# Nanobody substitutions against a DUF4431 domain-containing protein

The target is a DUF4431 domain-containing protein from Sutterellaceae.

Target sequence: MYRWLLAGLLGLTFTLSASAATYRYGTPVSVTGTLGSRQGVDCCNMGKEEVVEFPAIILDHPINTIPADRQDEEGPVNGVLIMQLVMGNDSQWKFYKNNQGHRARLTCSMFVAQTGHHLTQVLCNVDSMKKASPKDTFR

Starting nanobody, numbered sequentially along the chain: EVQLVESGGGLVQAGGSLRLSCAASGSISGIKEMGWYRQAPGKQRVVVASIASDGSITYSNSVKGRFTISRDNAKNTVYLQMNSLKPEDTAVYYCWLYLSPSRFYWGQGTQVTVSS

The predicted pose of the binder on its target:
Amino acid sequence: MYRWLLAGLLGLTFTLSASAATYRYGTPVSVTGTLGSRQGVDCCNMGKEEVVEFPAIILDHPINTIPADRQDEEGPVNGVLIMQLVMGNDSQWKFYKNNQGHRARLTCSMFVAQTGHHLTQVLCNVDSMKKASPKDTFR
Amino acid sequence: EVQLVESGGGLVQAGGSLRLSCAASGSISGIKEMGWYRQAPGKQRVVVASIASDGSITYSNSVKGRFTISRDNAKNTVYLQMNSLKPEDTAVYYCWLYLSPSRFYWGQGTQVTVSS
């Protein structure tokens, strides 16, 4: 099944005004996108990889991320489209579960992947989640 | 509801020691990994140490030889013994929990301040 490939392909074909917003890691920022599970390879339990589903946001538009401190050269990432979500509590998990397939506005404190349990290059540490408003559409 | 409660932070002089604790409670089953991250002002949250259910331990290079992570499985509690503290260790320390399948939880954090 091509579902994740098709989603990525559609995102690539509609980048006419492709000046992506740039955000610094560690600072809460607002992003919009569609909530949904993706598959990735989790490493490692007992030295073994396994395919798992993880919670994600698929952004309406790609973003760029940069270190907050120029001396911290860890991981500028261009063209971030999908972020794994790290929920802080069960209320956020319930919201995610109830809103899969729907657009949402999240406040994220972003960070780069650091372990084999981090399945996207940049992750969203979720500060808040709510349904997207009509003004959040790309009209 | 899953809860993570950190304790043990505070103000300490350089060269001193602190011990952080984090107790996990609530609807938890099958904890795969617990650990600690830290976040200094204006920086991203970064891994400090983690301990997996199979006993595997990982330390960041900046803390190896100074910090020791351990866990008490009966209490679902992870500890971080921090020795030879430096001003660069000043941060909010977040307990972290990984549950199957692919569910992460953070604590609210505990402040560690190391004065010269």

All structures and outcomes here are computational predictions, judged at the binding interface, rather than measurements.

## Trial 1: R103K

R103K, in CDR3, leaves predicted affinity essentially unchanged, and the starting design remains the current lead. Lysine packs against target Trp93 as arginine does, so either long side chain seems adequate there. Its charge lies near target Lys97, and binder Trp106 loses a hydrogen bond to target Asn125, without evident net cost.

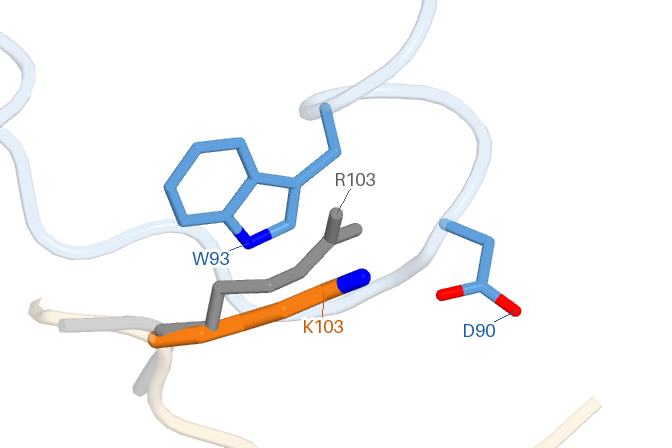
R103K beside target Asp90 and Trp93, with the old side chain gray, the new one orange and target residues blue. Each close-up shows one of several predicted models, with close polar atoms joined by dashes; the discussion ignores those that don't recur across predictions.

## Trial 2: Y98W, L99G, F104E

Together, these CDR3 substitutions are expected to reduce affinity. In the current lead, Tyr98 hydrogen-bonds to target Asp42, Phe104 lies against target Val86, and both touch target His117; Leu99 has no consistent partner. The variant has no reliable pose, so the lost hydroxyl, the looser backbone and the added charge are all suspects.

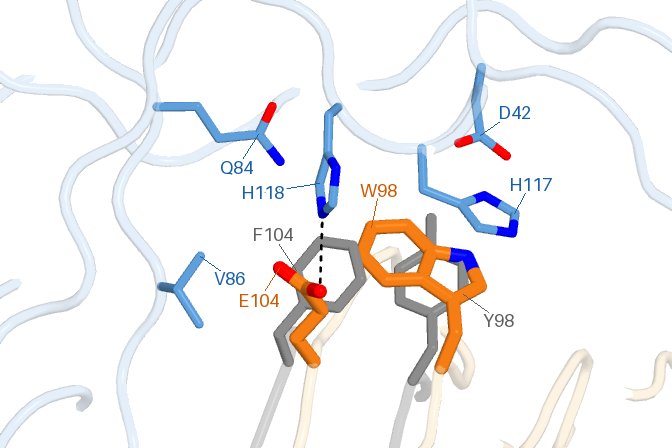
F104E and Y98W with target Asp42, Val86 and His117.

## Trial 3: D54Y, Y105L

Pairing D54Y in CDR2 with Y105L in CDR3 makes the nanobody less likely to bind, by the model. Position 54 touches target Met46 either way. Tyr105, however, covers target Asn89, Asp90 and Trp93 and hydrogen-bonds to Asp90, whereas leucine only grazes target Gly88. Binder Glu1 also leaves Asp90. The contacts point toward position 105, though this pair cannot establish that.

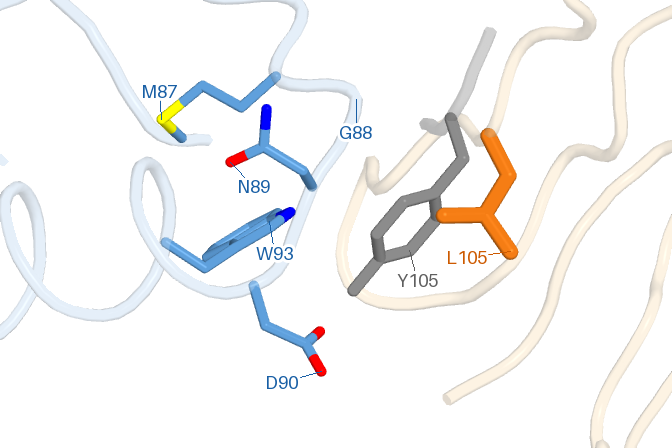
Y105L with target Gly88, Asn89, Asp90 and Trp93.

## Trial 4: T58E, S102T

With T58E in CDR2 and S102T in CDR3, the design is far inferior by the score. The original Thr58 makes no lasting contact, while Ser102 rests on target Phe54. The variant cannot be placed with confidence, and those modest contacts do not explain so large a loss.

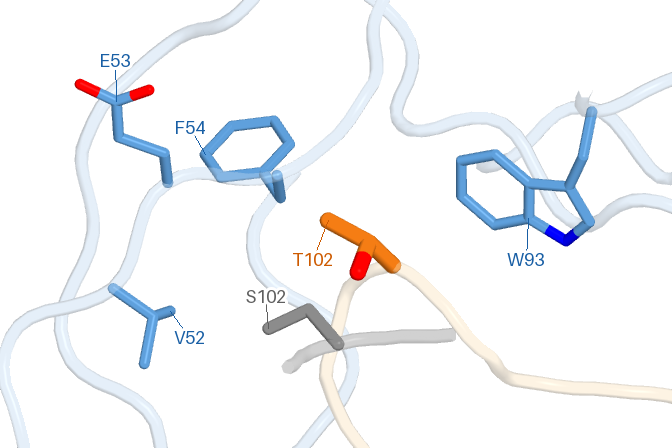
S102T with target Val52, Glu53 and Phe54.

## Trial 5: S102V

S102V is expected to enhance affinity, and the variant becomes the current lead. Where serine touches only target Phe54, valine also reaches target Val52. These strand residues offer a nonpolar surface, and covering it with a compact hydrocarbon side chain probably accounts for the gain.

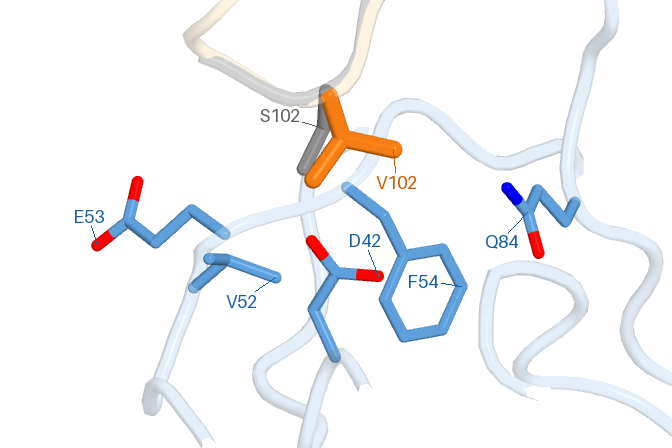
S102V with target Val52, Glu53 and Phe54.

## Trial 6: E33D, Y98L, R103M

Combining E33D in CDR1 with Y98L and R103M makes binding much less likely, by the model. In the current lead, Glu33 hydrogen-bonds to target His117, which Tyr98 also touches. Aspartate may be too short for that bond, and leucine cannot supply tyrosine's bond to target Asp42. Methionine removes a positive charge near target Lys97, but without a dependable pose the effects cannot be separated.

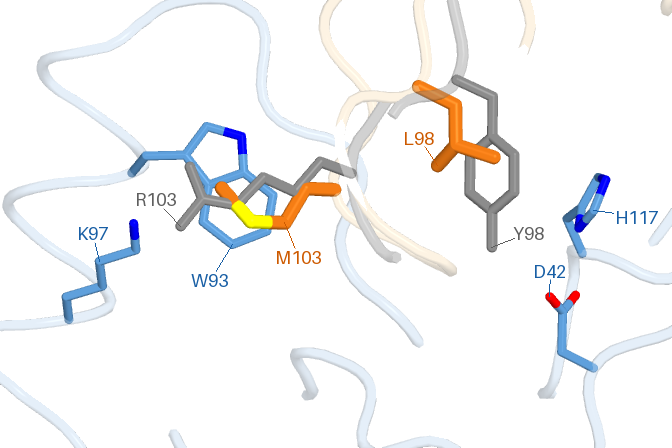
Y98L and R103M with target Asp42, Trp93, Lys97 and His117.

## Trial 7: Y98Q, R103W

A large drop in affinity is expected from Y98Q with R103W. Glutamine can donate a hydrogen bond but lacks the ring that Tyr98 lays against target His117. Tryptophan puts rigid bulk where flexible Arg103 meets target Trp93. Either might disturb the fit; no convincing pose emerges to distinguish them.

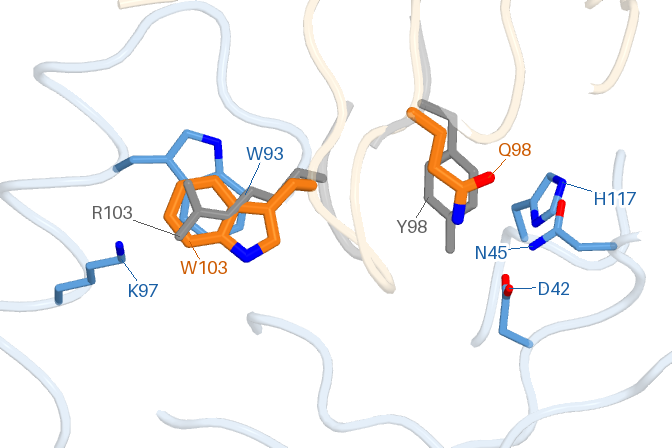
R103W and Y98Q with target Asp42, Trp93, Lys97 and His117.

## Trial 8: V102N

V102N alone is markedly inferior by the score. Asparagine keeps valine's contacts with target Val52 and Phe54 and adds a hydrogen bond to the backbone of target Glu53, while binder Tyr105 gains packing against target Asp90. The likely problem is that an amide sheds water to lie on a nonpolar patch, a cost the new bond does not repay.

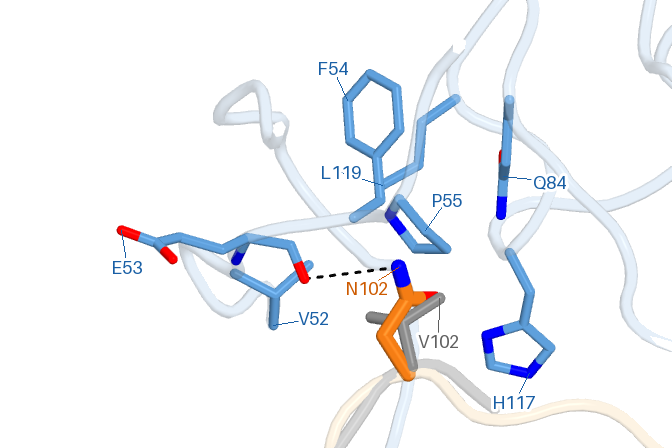
V102N with target Val52, Glu53 and Phe54.

## Trial 9: T58N, P101S, F104T

This trio is more likely to bind, by the model, and all three substitutions are carried forward. Position 58 still has no stable partner, and Ser101 in CDR3 just brushes target Glu53. Thr104 trades phenylalanine's packing on target Val86 and His117 for hydrogen bonds, one to the backbone of target Met87 and one from its own backbone to target Trp93.

Nearby, binder Tyr105 gains contact with target Gly88 and Asp90, and binder Trp106 forms a backbone-to-backbone bond with Gly88. CDR3 appears to settle more closely along this stretch, although no single substitution can claim the credit.

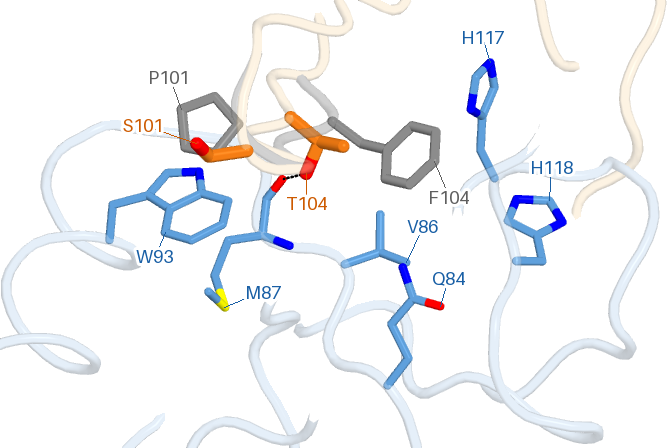
F104T and P101S with target Val86, Met87, Trp93 and His117.

## Trial 10: V102F, T104D, Y105L

These three CDR3 substitutions are expected to reduce affinity sharply. Phenylalanine may crowd the space valine occupies against target Val52 and Phe54. Aspartate lacks Thr104's hydroxyl for bonding to the target Met87 backbone, and leucine lacks Tyr105's for target Asp90. With no trustworthy pose, these remain possibilities.

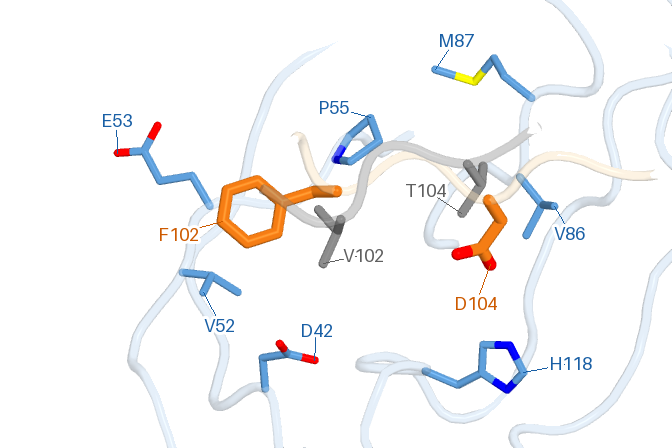
V102F and T104D with target Val52, Val86 and Met87.

## Trial 11: S56G, S100P

S56G in CDR2 with S100P in CDR3 is superior by the score, giving a new current lead. Neither position has a persistent target contact before or after. In the framework, Arg45 gains a hydrogen bond to target Asn125, while Tyr37 leaves target His118 and Trp106 leaves target Val86. The contacts do not clearly explain the gain. Glycine may ease a turn, or proline may steady CDR3.

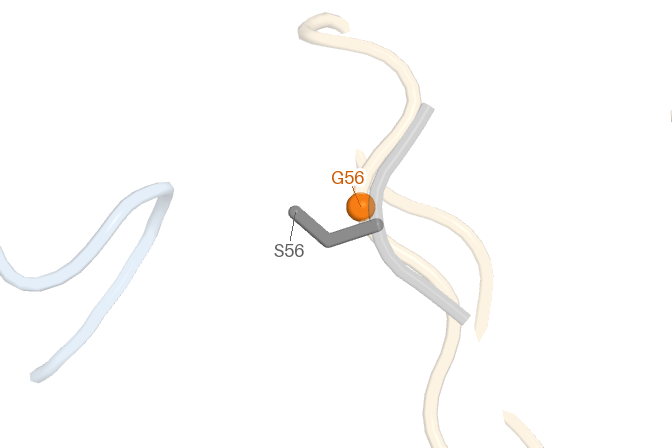
S56G, with no target residue close enough to be drawn.

## Trial 12: E33L, D54V, Y98N

By the model, this combination across all three CDRs is far less likely to bind. It replaces three hydrogen-bonding residues: Glu33 pairs with target His117, Asp54 with the backbone of target Met46, and Tyr98 with target Asp42. Leucine and valine side chains cannot make such bonds, and asparagine lacks tyrosine's reach. The variant's placement is too uncertain to say which matters most.

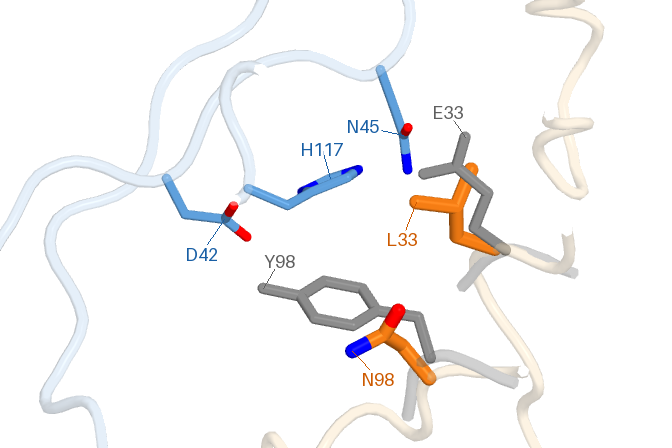
Y98N and E33L, laid onto the earlier design's pose, with target Asp42, Asn45 and His117.

## Trial 13: E33K, R103Y, Y105L

Affinity is expected to fall steeply with E33K, R103Y and Y105L. In the current lead, Arg103 forms a salt bridge with target Asp90, and Tyr105 hydrogen-bonds to the same carboxylate. Both side chains are replaced, and the charge facing target His117 from position 33 is reversed. These losses could plausibly add up, but there is no reliable pose to inspect.

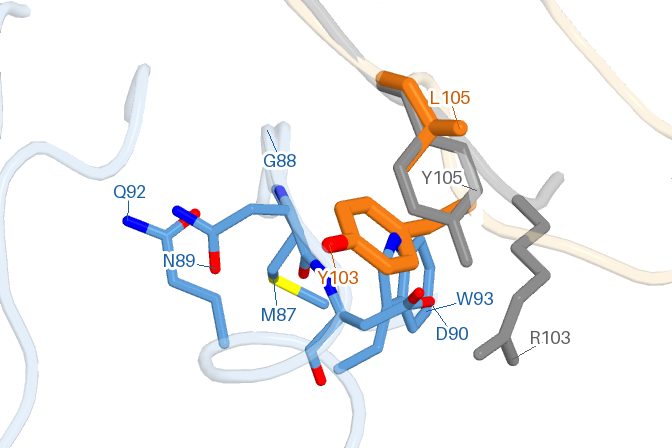
Y105L and R103Y, laid onto the earlier design's pose, with target Asn89, Asp90 and Trp93.

## Trial 14: Y105L

On its own, Y105L is inferior by the score. Tyrosine spans target Gly88, Asn89, Asp90 and Trp93, whereas leucine retains only Asn89 and cannot hydrogen-bond to Asp90. Binder Tyr37 and Trp106 regain target His118 and Val86, respectively, while binder Arg45 loses its bond to target Asn125. The site seems to favor a broad ring with a polar tip over a simple hydrophobe.

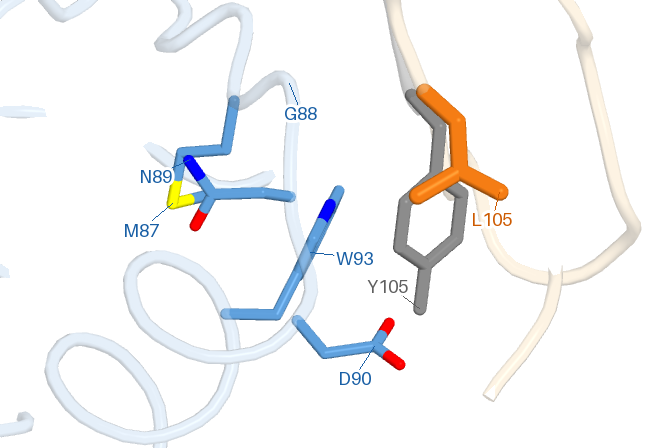
Y105L with target Gly88, Asn89, Asp90 and Trp93.

## Trial 15: K32N, V102A, T104E

K32N in CDR1, with V102A and T104E, leaves the design much less likely to bind, by the model. Lys32's salt bridges to target Asp42 and Glu50 give way to a hydrogen bond with target Asn45. Ala102 keeps target Phe54 but misses Val52. Glu104 touches target Val86 and bonds to target His118, giving up threonine's bonds to Met87 and Trp93, and binder Tyr105 and Trp106 let go of target Gly88. The new contacts apparently cannot offset the combined losses.

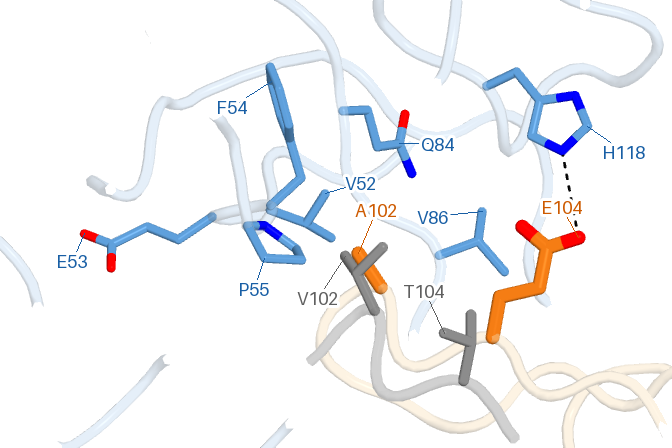
V102A and T104E with target Val52, Phe54, Val86 and His118.

## Trial 16: Y98D, T104N

Y98D with T104N is expected to reduce affinity greatly. Asp98 loses tyrosine's contacts and sets a negative charge beside target Asp42, turning a hydrogen bond into probable repulsion. Asn104 preserves the backbone bond to target Trp93 but not the bond to target Met87. Binder Arg103 also loses its salt bridge with target Asp90. Either substitution could contribute, and neither is kept.

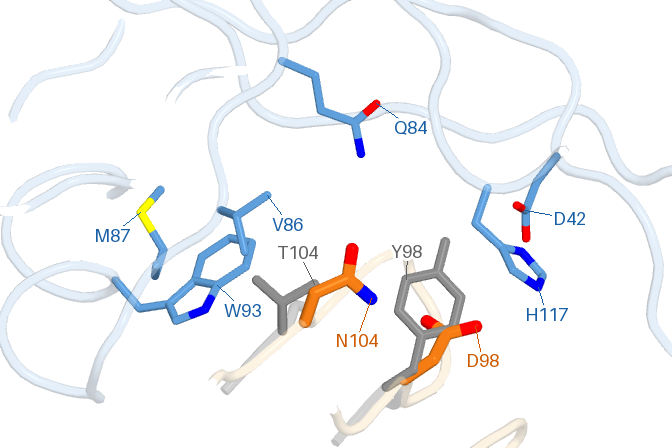
T104N and Y98D with target Asp42, Met87, Trp93 and His117.

## The final design

The best design is the lead from trial 11, carrying S56G, T58N, S100P, P101S, S102V and F104T. It is far superior to the start by the score, and its interface is predicted with confidence.

Final sequence: EVQLVESGGGLVQAGGSLRLSCAASGSISGIKEMGWYRQAPGKQRVVVASIASDGGINYSNSVKGRFTISRDNAKNTVYLQMNSLKPEDTAVYYCWLYLPSVRTYWGQGTQVTVSS

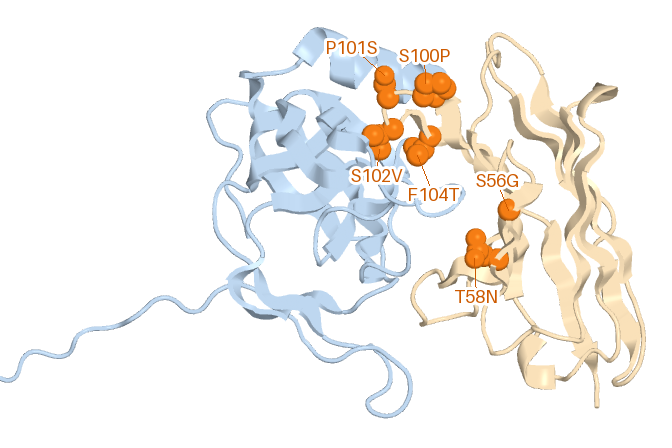
The final complex, with the target pale blue, the binder pale orange and side chains that differ from the start as orange spheres.

## What this target wants from a binder

The clearest preferences come from single substitutions in CDR3. The predictions favor a compact nonpolar side chain at binder position 102, valine against target Val52 and Phe54, and tyrosine at 105, covering target Gly88 through Asp90 and Trp93.

Evidence from combined substitutions favors threonine at 104 for the target Met87 backbone, and Tyr98 and Glu33 around target His117. Binder Tyr98 and Lys32 complement target Asp42, with the lysine also reaching Glu50. Arg103 bridges to target Asp90, although lysine serves equally well in the starting design. Unvaried framework residues complete the modelled interface, notably Gln44, Arg45, Val47 and Trp106, against target Phe111, Gln114, Asn125 and Gly88.

The predictions argue against asparagine at 102 and leucine at 105 and, less directly, against acids at 104 or replacing Tyr98. An extra hydrogen bond is no guarantee of improvement when it puts a polar group on a nonpolar surface.